Researcher: The binder covers a helical surface and the neighboring strands and loop of a Regulator of ribonuclease activity B domain-containing protein from Paracoccaceae.

The target sequence is MELEELKAETAKFFAQLEAEGGLPAQAVAVFRFLPEGPDADWDAFSEAAEAGGFEVSWYEAEGDEPECLEVETPPGVPSAAWIWSWEEPLILLGALHGFAAEGWGIEGV

The starting minibinder is SPPENTFRIFIDVEVDEDGDAEIEVDVNVYEDGEVTRQRYVRYIDDVDDDEVRVVFTIDVNVDGEEIRLRVRVRVNSDGNYRVIIFYSPAR

What holds them together?

Modeller: The structures and binding effects are all model predictions, so experiments could show something different. The binder's sixth strand pairs with the target's backbone at Trp104, while its fourth and fifth strands face target Arg32, Tyr59 and several glutamates.

Researcher: What about swapping binder Glu65 to Gln, Ile85 to Leu and Ser88 to Lys?

Modeller: That is computed to be strongly unfavorable. Lys88 gains a salt bridge to target Glu102, but binder Arg70 loses its own. Gln65 trades a salt bridge with target Lys12 for a hydrogen bond. Leu85 reaches target Phe13 while binder Tyr87 leaves target Leu17, so the new contacts may displace useful ones.

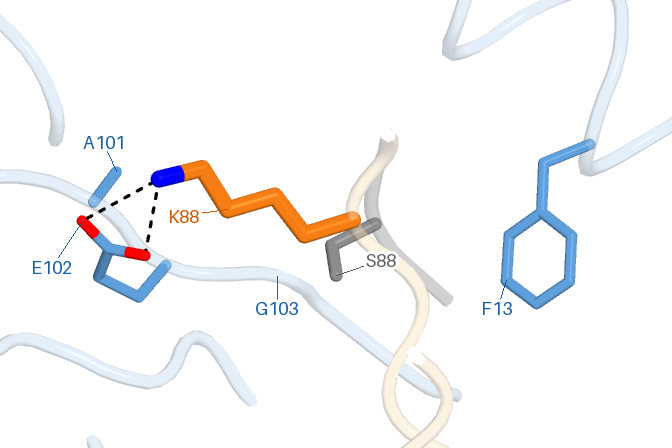
Ser88 to Lys near target Phe13 and Glu102, with the old side chain gray, the new one orange and target residues blue. Each close-up shows one of several predicted models, with close polar atoms joined by dashes; the text counts only contacts that most of the models share.

Researcher: And Arg74 to Asn, Phe86 to His and Tyr87 to Phe?

Modeller: These are also computed to be very unfavorable, with no reliable placement of the binder. Originally, Arg74 hydrogen-bonds to target Tyr59, Phe86 rests on Val30, Arg32, Glu70 and Trp104, and Tyr87 on Phe13 and Leu17. Histidine may be too polar for its site, but no swap is isolated.

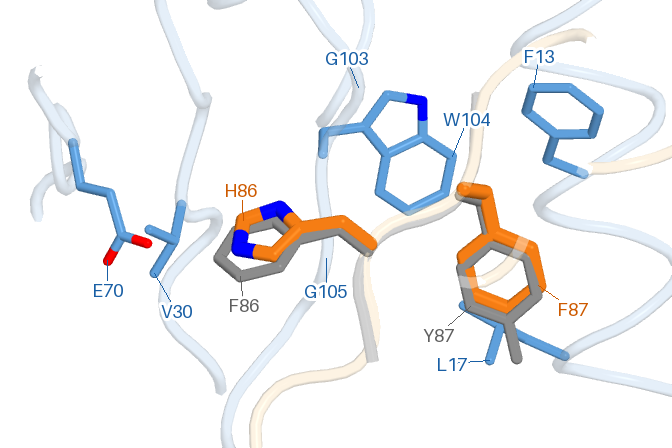
Phe86 to His and Tyr87 to Phe beside target Phe13, Val30 and Trp104.

Researcher: How about Glu4 to Asp, Arg72 to Val and Arg74 to His?

Modeller: The combination is computed to be favorable and becomes the best design so far. Val72 gives up arginine's bonds to target Tyr59 and Glu70, and binder Arg53 switches its salt bridge from Glu62 to Glu70. His74 lies against Tyr59 instead of hydrogen-bonding, while position 4 makes no lasting contact. Thinning out the arginines may ease crowding and repulsion.

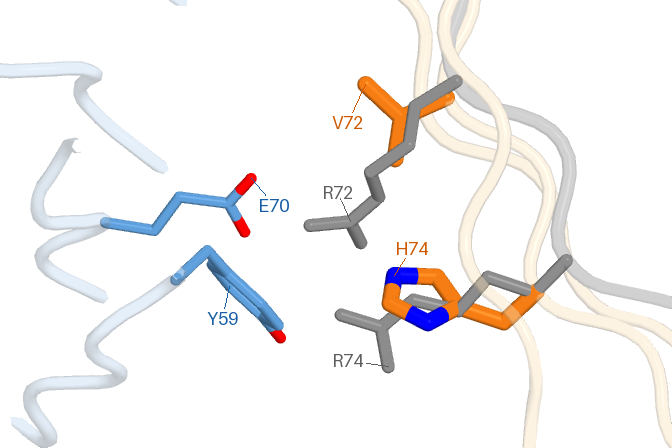
Arg72 to Val and Arg74 to His with target Tyr59 and Glu70.

Researcher: Building on that, what of Ile9 to Asn, Arg53 to Met and Thr57 to Ser?

Modeller: This candidate is computed to be unfavorable. Met53 keeps the contact with target Tyr59 but loses the Glu70 salt bridge, a plausible cost. Ser57 preserves the hydrogen bond to target Glu65, and position 9 still only grazes Glu20.

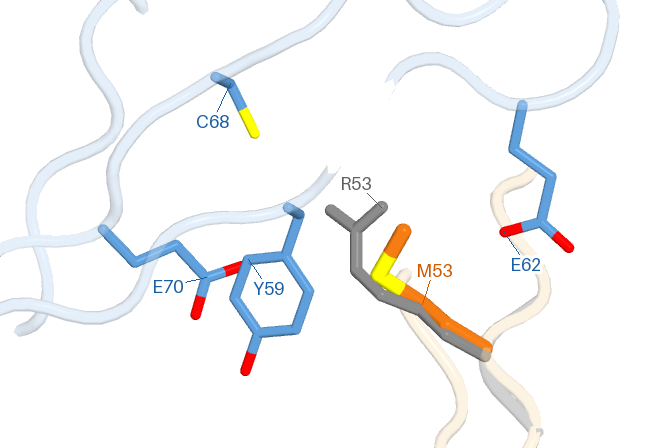
Arg53 to Met near target Tyr59 and Glu70.

Researcher: What happens with Ile9 to Leu, Ile67 to Phe and Phe86 to Tyr?

Modeller: The effect is computed to be highly unfavorable. Phe67 spreads from target Phe13 onto Lys12 and Gln16, Tyr86 adds a hydrogen bond to Glu70, and Leu9 stays peripheral. These gains don't explain the result, though extra bulk or a buried hydroxyl could be costly.

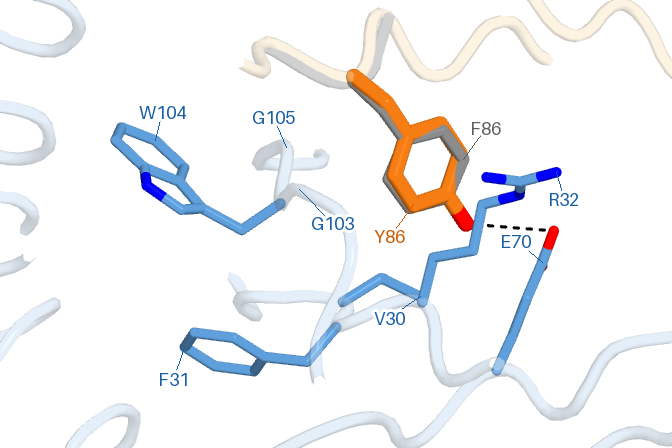
Phe86 to Tyr among target Val30, Arg32, Glu70 and Trp104.

Researcher: Suppose we take Phe7 to Met, Glu65 to Asp and Arg70 to Glu?

Modeller: Together they are computed to be unfavorable. Glu70 on the binder attracts target Arg32, but loses salt bridges to target Glu65 and Glu102 and now faces a like charge in the former. Met7 loosens the packing on target Gln16, while Asp65 still pairs with Lys12. Charge reversal seems to exchange one repulsion for another.

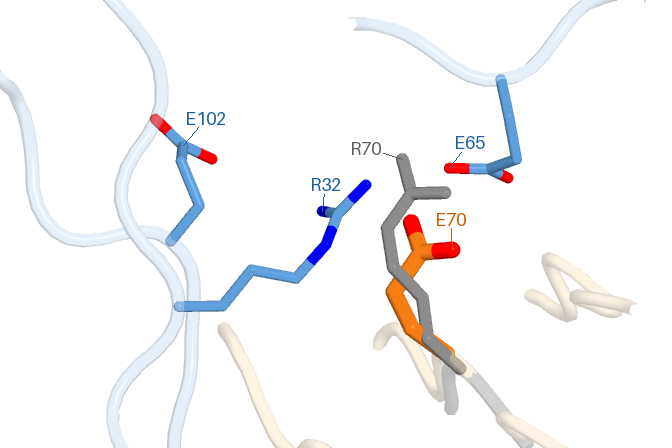
Arg70 to Glu with target Arg32, Glu65 and Glu102.

Researcher: And Thr6 to Tyr, Tyr43 to Ala and Tyr87 to Phe?

Modeller: Those are computed to be about neutral and aren't kept. Phe87 loses a hydrogen bond to target Glu20 but retains the packing on Phe13 and Leu17 and the backbone pairing with Trp104, suggesting the hydroxyl is dispensable. Positions 6 and 43 have little or no target contact.

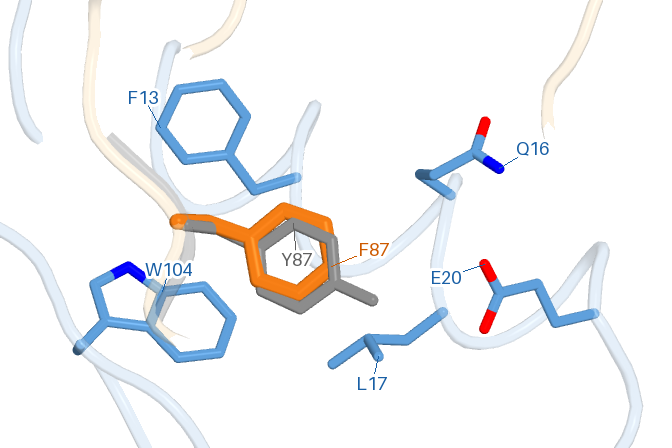
Tyr87 to Phe beside target Phe13, Leu17 and Glu20.

Researcher: What about Arg53 to Lys, Thr57 to Ser and Tyr87 to Glu?

Modeller: This set is computed to be severely unfavorable, leaving the binder's position uncertain. The first two swaps are conservative changes near target Glu70 and Glu65. The likelier problem is a carboxylate replacing the ring against hydrophobic Phe13 and Leu17, near acidic Glu20.

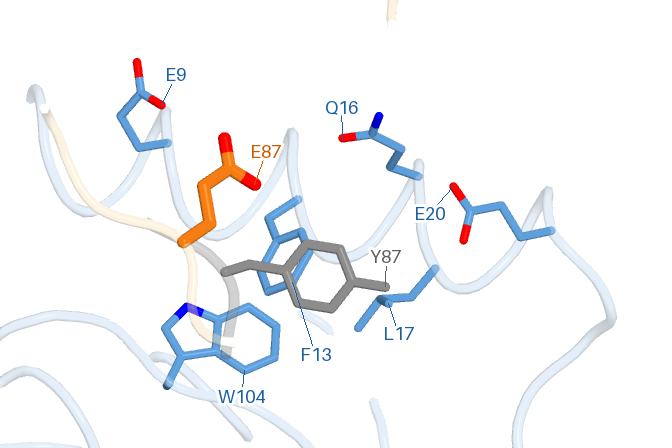
Tyr87 to Glu near target Phe13, Leu17 and Glu20.

Researcher: How do Val55 to Arg, Ile84 to Tyr and Phe86 to Gln fare?

Modeller: They are computed to be very unfavorable, and no dependable complex emerges. Val55 normally touches target Glu65, while Ile84 and Phe86 share Val30. A larger ring beside a polar amide could spoil that nonpolar packing.

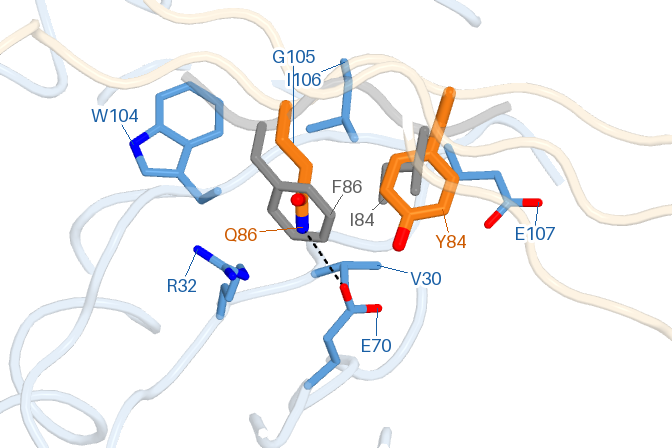
Phe86 to Gln and Ile84 to Tyr by target Val30, Trp104 and Gly105.

Researcher: And Arg53 to His, Thr57 to Phe and Phe86 to Lys?

Modeller: Again the change is computed to be strongly unfavorable, without a trustworthy arrangement. It removes the groups that bond to target Glu70 and Glu65, and Lys86 would bring positive charge close to target Arg32. Any of these could contribute.

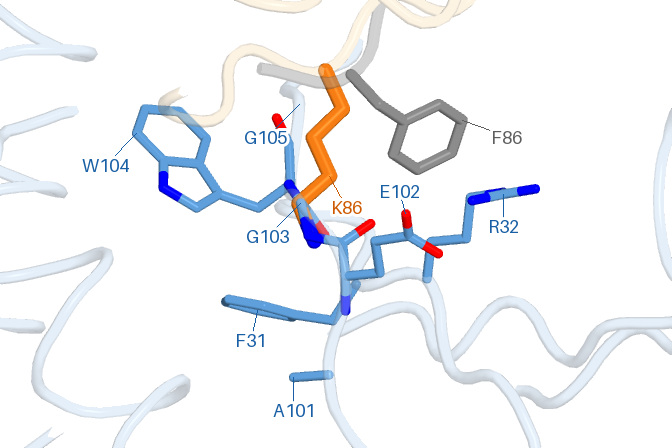
Phe86 to Lys, laid onto the earlier design's pose, near target Arg32 and Trp104.

Researcher: What of Glu14 to Asp, His74 to Met and Ile84 to Val?

Modeller: That candidate is computed to be unfavorable. Met74 loses histidine's contact with target Tyr59, and the shorter Val84 touches Gly105 and Glu107 but no longer Val30. Position 14 makes no stable contact, so lost packing is the likely cause.

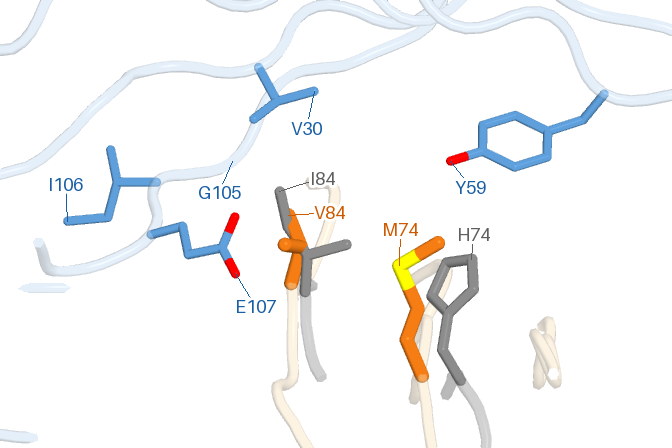
Ile84 to Val and His74 to Met with target Val30, Tyr59 and Glu107.

Researcher: How about Arg70 to His, Phe86 to Gln and Ser88 to Tyr?

Modeller: These are computed to be highly unfavorable, and the binding geometry is unresolved. The swaps remove an arginine paired with target Glu65 and Glu102, make the residue over Val30 polar, and add bulk where serine only brushes Phe13. Their effects can't be separated.

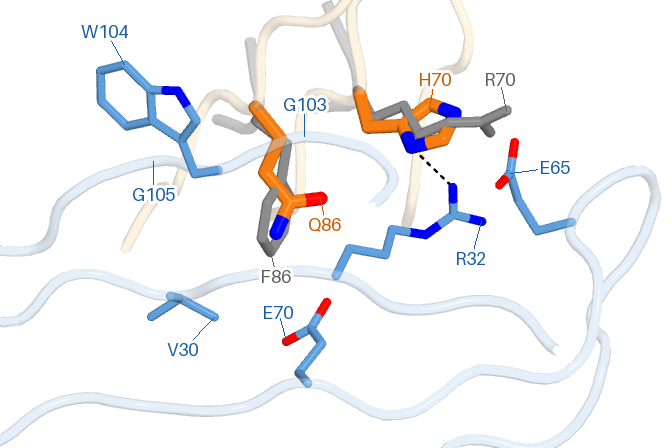
Phe86 to Gln and Arg70 to His near target Val30, Arg32 and Glu65.

Researcher: And Glu65 to Trp, Phe86 to Asp and Pro89 to Trp?

Modeller: The outcome is computed to be severely unfavorable, with no credible docking. Large rings replace the partner of target Lys12 and the compact proline on Phe13. Asp86 would put a charge against Val30 and Trp104, probably at a high cost in shed water.

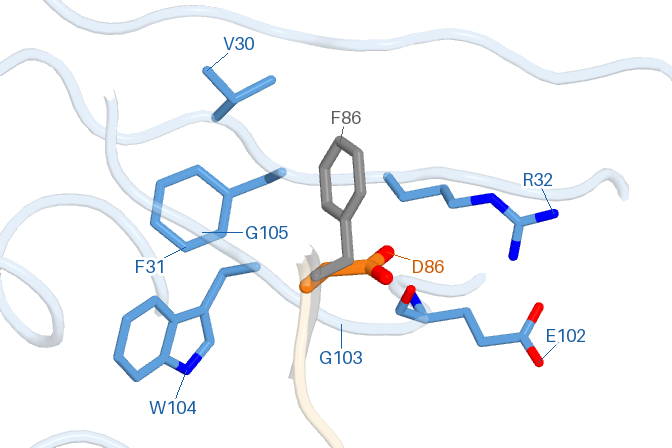
Phe86 to Asp, overlaid on the earlier design's pose, by target Val30 and Trp104.

Researcher: What about Arg82 to Gln, Ile84 to Leu and Ile85 to Leu?

Modeller: Mild as they look, they are computed to be strongly unfavorable. Gln82 gains a hydrogen bond to target Glu107, Leu84 adds Ile106 to its Val30 and Gly105 contacts, and Leu85 remains marginal. The contacts offer no explanation. Isoleucine's branching near the backbone favors strands, so leucines might weaken this one.

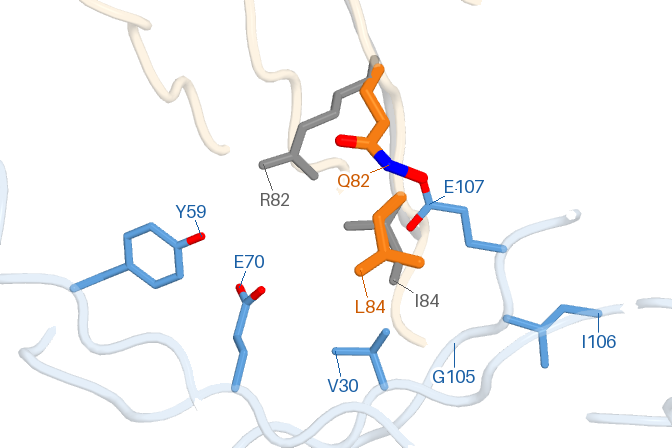
Ile84 to Leu and Arg82 to Gln with target Val30, Ile106 and Glu107.

Researcher: And Val55 to Phe, Thr57 to Lys and Phe86 to Asp?

Modeller: This too is computed to be very unfavorable, and the binder cannot be placed reliably. Both small residues touching target Glu65 grow, and aspartate again replaces the ring over Val30. That recurring swap is suspect, though never seen alone.

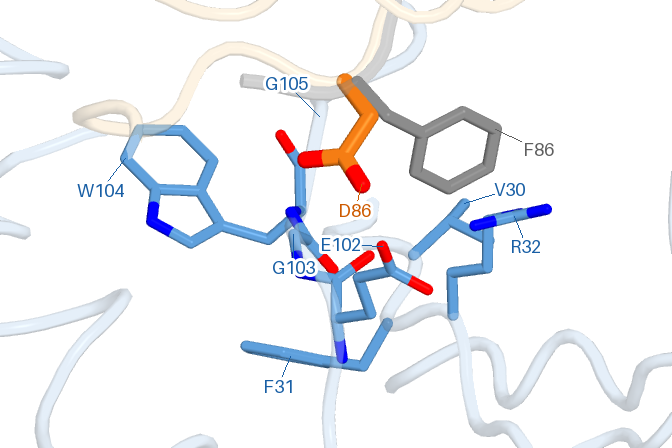
Phe86 to Asp, superimposed on the earlier design's pose, near target Val30 and Arg32.

Researcher: What happens with Ile9 to Leu, Glu65 to Phe and Arg70 to Leu?

Modeller: The result is computed to be essentially neutral, so the best design so far stands. Phe65 lies against target Lys12 and Phe13, Leu70 against target Arg32 and Glu65, and Leu9 makes no lasting contact. Packing and relief of repulsion from Arg32 may offset the lost salt bridges.

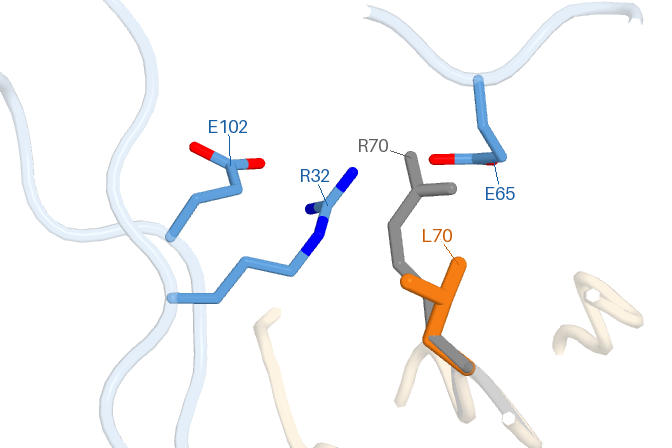
Arg70 to Leu among target Arg32, Glu65 and Glu102.

Researcher: How about Asp18 to Asn, Thr57 to Val and Phe86 to Leu?

Modeller: These swaps are computed to be favorable and are kept. Leu86 retains target Val30, Arg32 and Trp104 but leaves Glu70, while binder Ile84 gains Ile106. Val57 replaces the hydrogen bond to target Glu65 with packing, and position 18 has no steady contact. A smaller nonpolar residue at 86 may fit better, but the credit is shared.

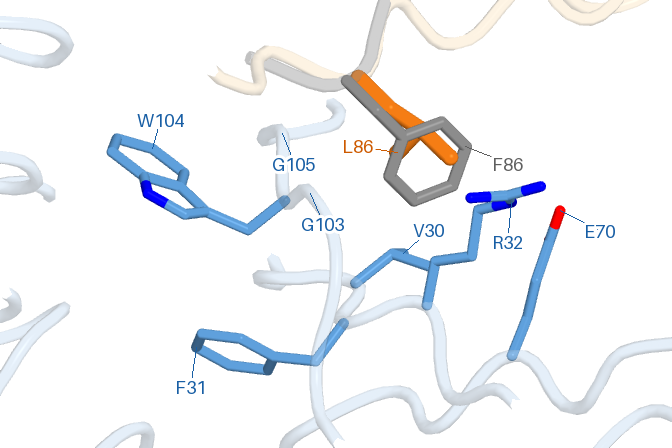
Phe86 to Leu with target Val30, Arg32, Glu70 and Trp104.

Researcher: Which design comes out best overall?

Modeller: That one, which carries Asp4, Asn18, Val57, Val72, His74 and Leu86 and has a confidently predicted interface.

Its sequence is SPPDNTFRIFIDVEVDENGDAEIEVDVNVYEDGEVTRQRYVRYIDDVDDDEVRVVFVIDVNVDGEEIRLRVVVHVNSDGNYRVIILYSPAR

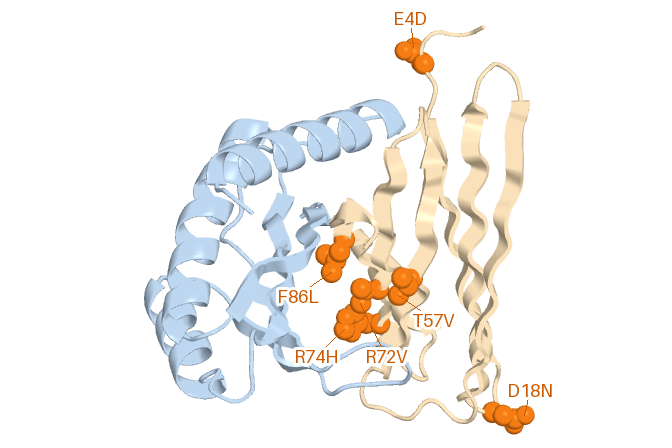
The final complex, with the target pale blue, the binder pale orange and side chains that differ from the start as orange spheres.

Researcher: So what does this target want from a binder?

Modeller: The predictions favor a largely hydrophobic strand paired with target Trp104. On the binder, that means Ile84 and leucine or phenylalanine at 86 over target Val30, Ile85 retained, and an aromatic ring at 87 against target Phe13 and Leu17. Binder Ile67 and Pro89 also cover Phe13, and Phe7 rests on Gln16.

Around that core, they favor binder Arg53 paired with target Glu70, His74 against target Tyr59, and small residues at 55 and 57 by target Glu65. The salt bridges from binder positions 65 and 70 appear replaceable by packing.

Since the swaps come in groups, these preferences are inferences. The clearest things to avoid are polar or charged side chains at binder position 86, an acid at 87, and assuming that extra contacts mean stronger predicted binding.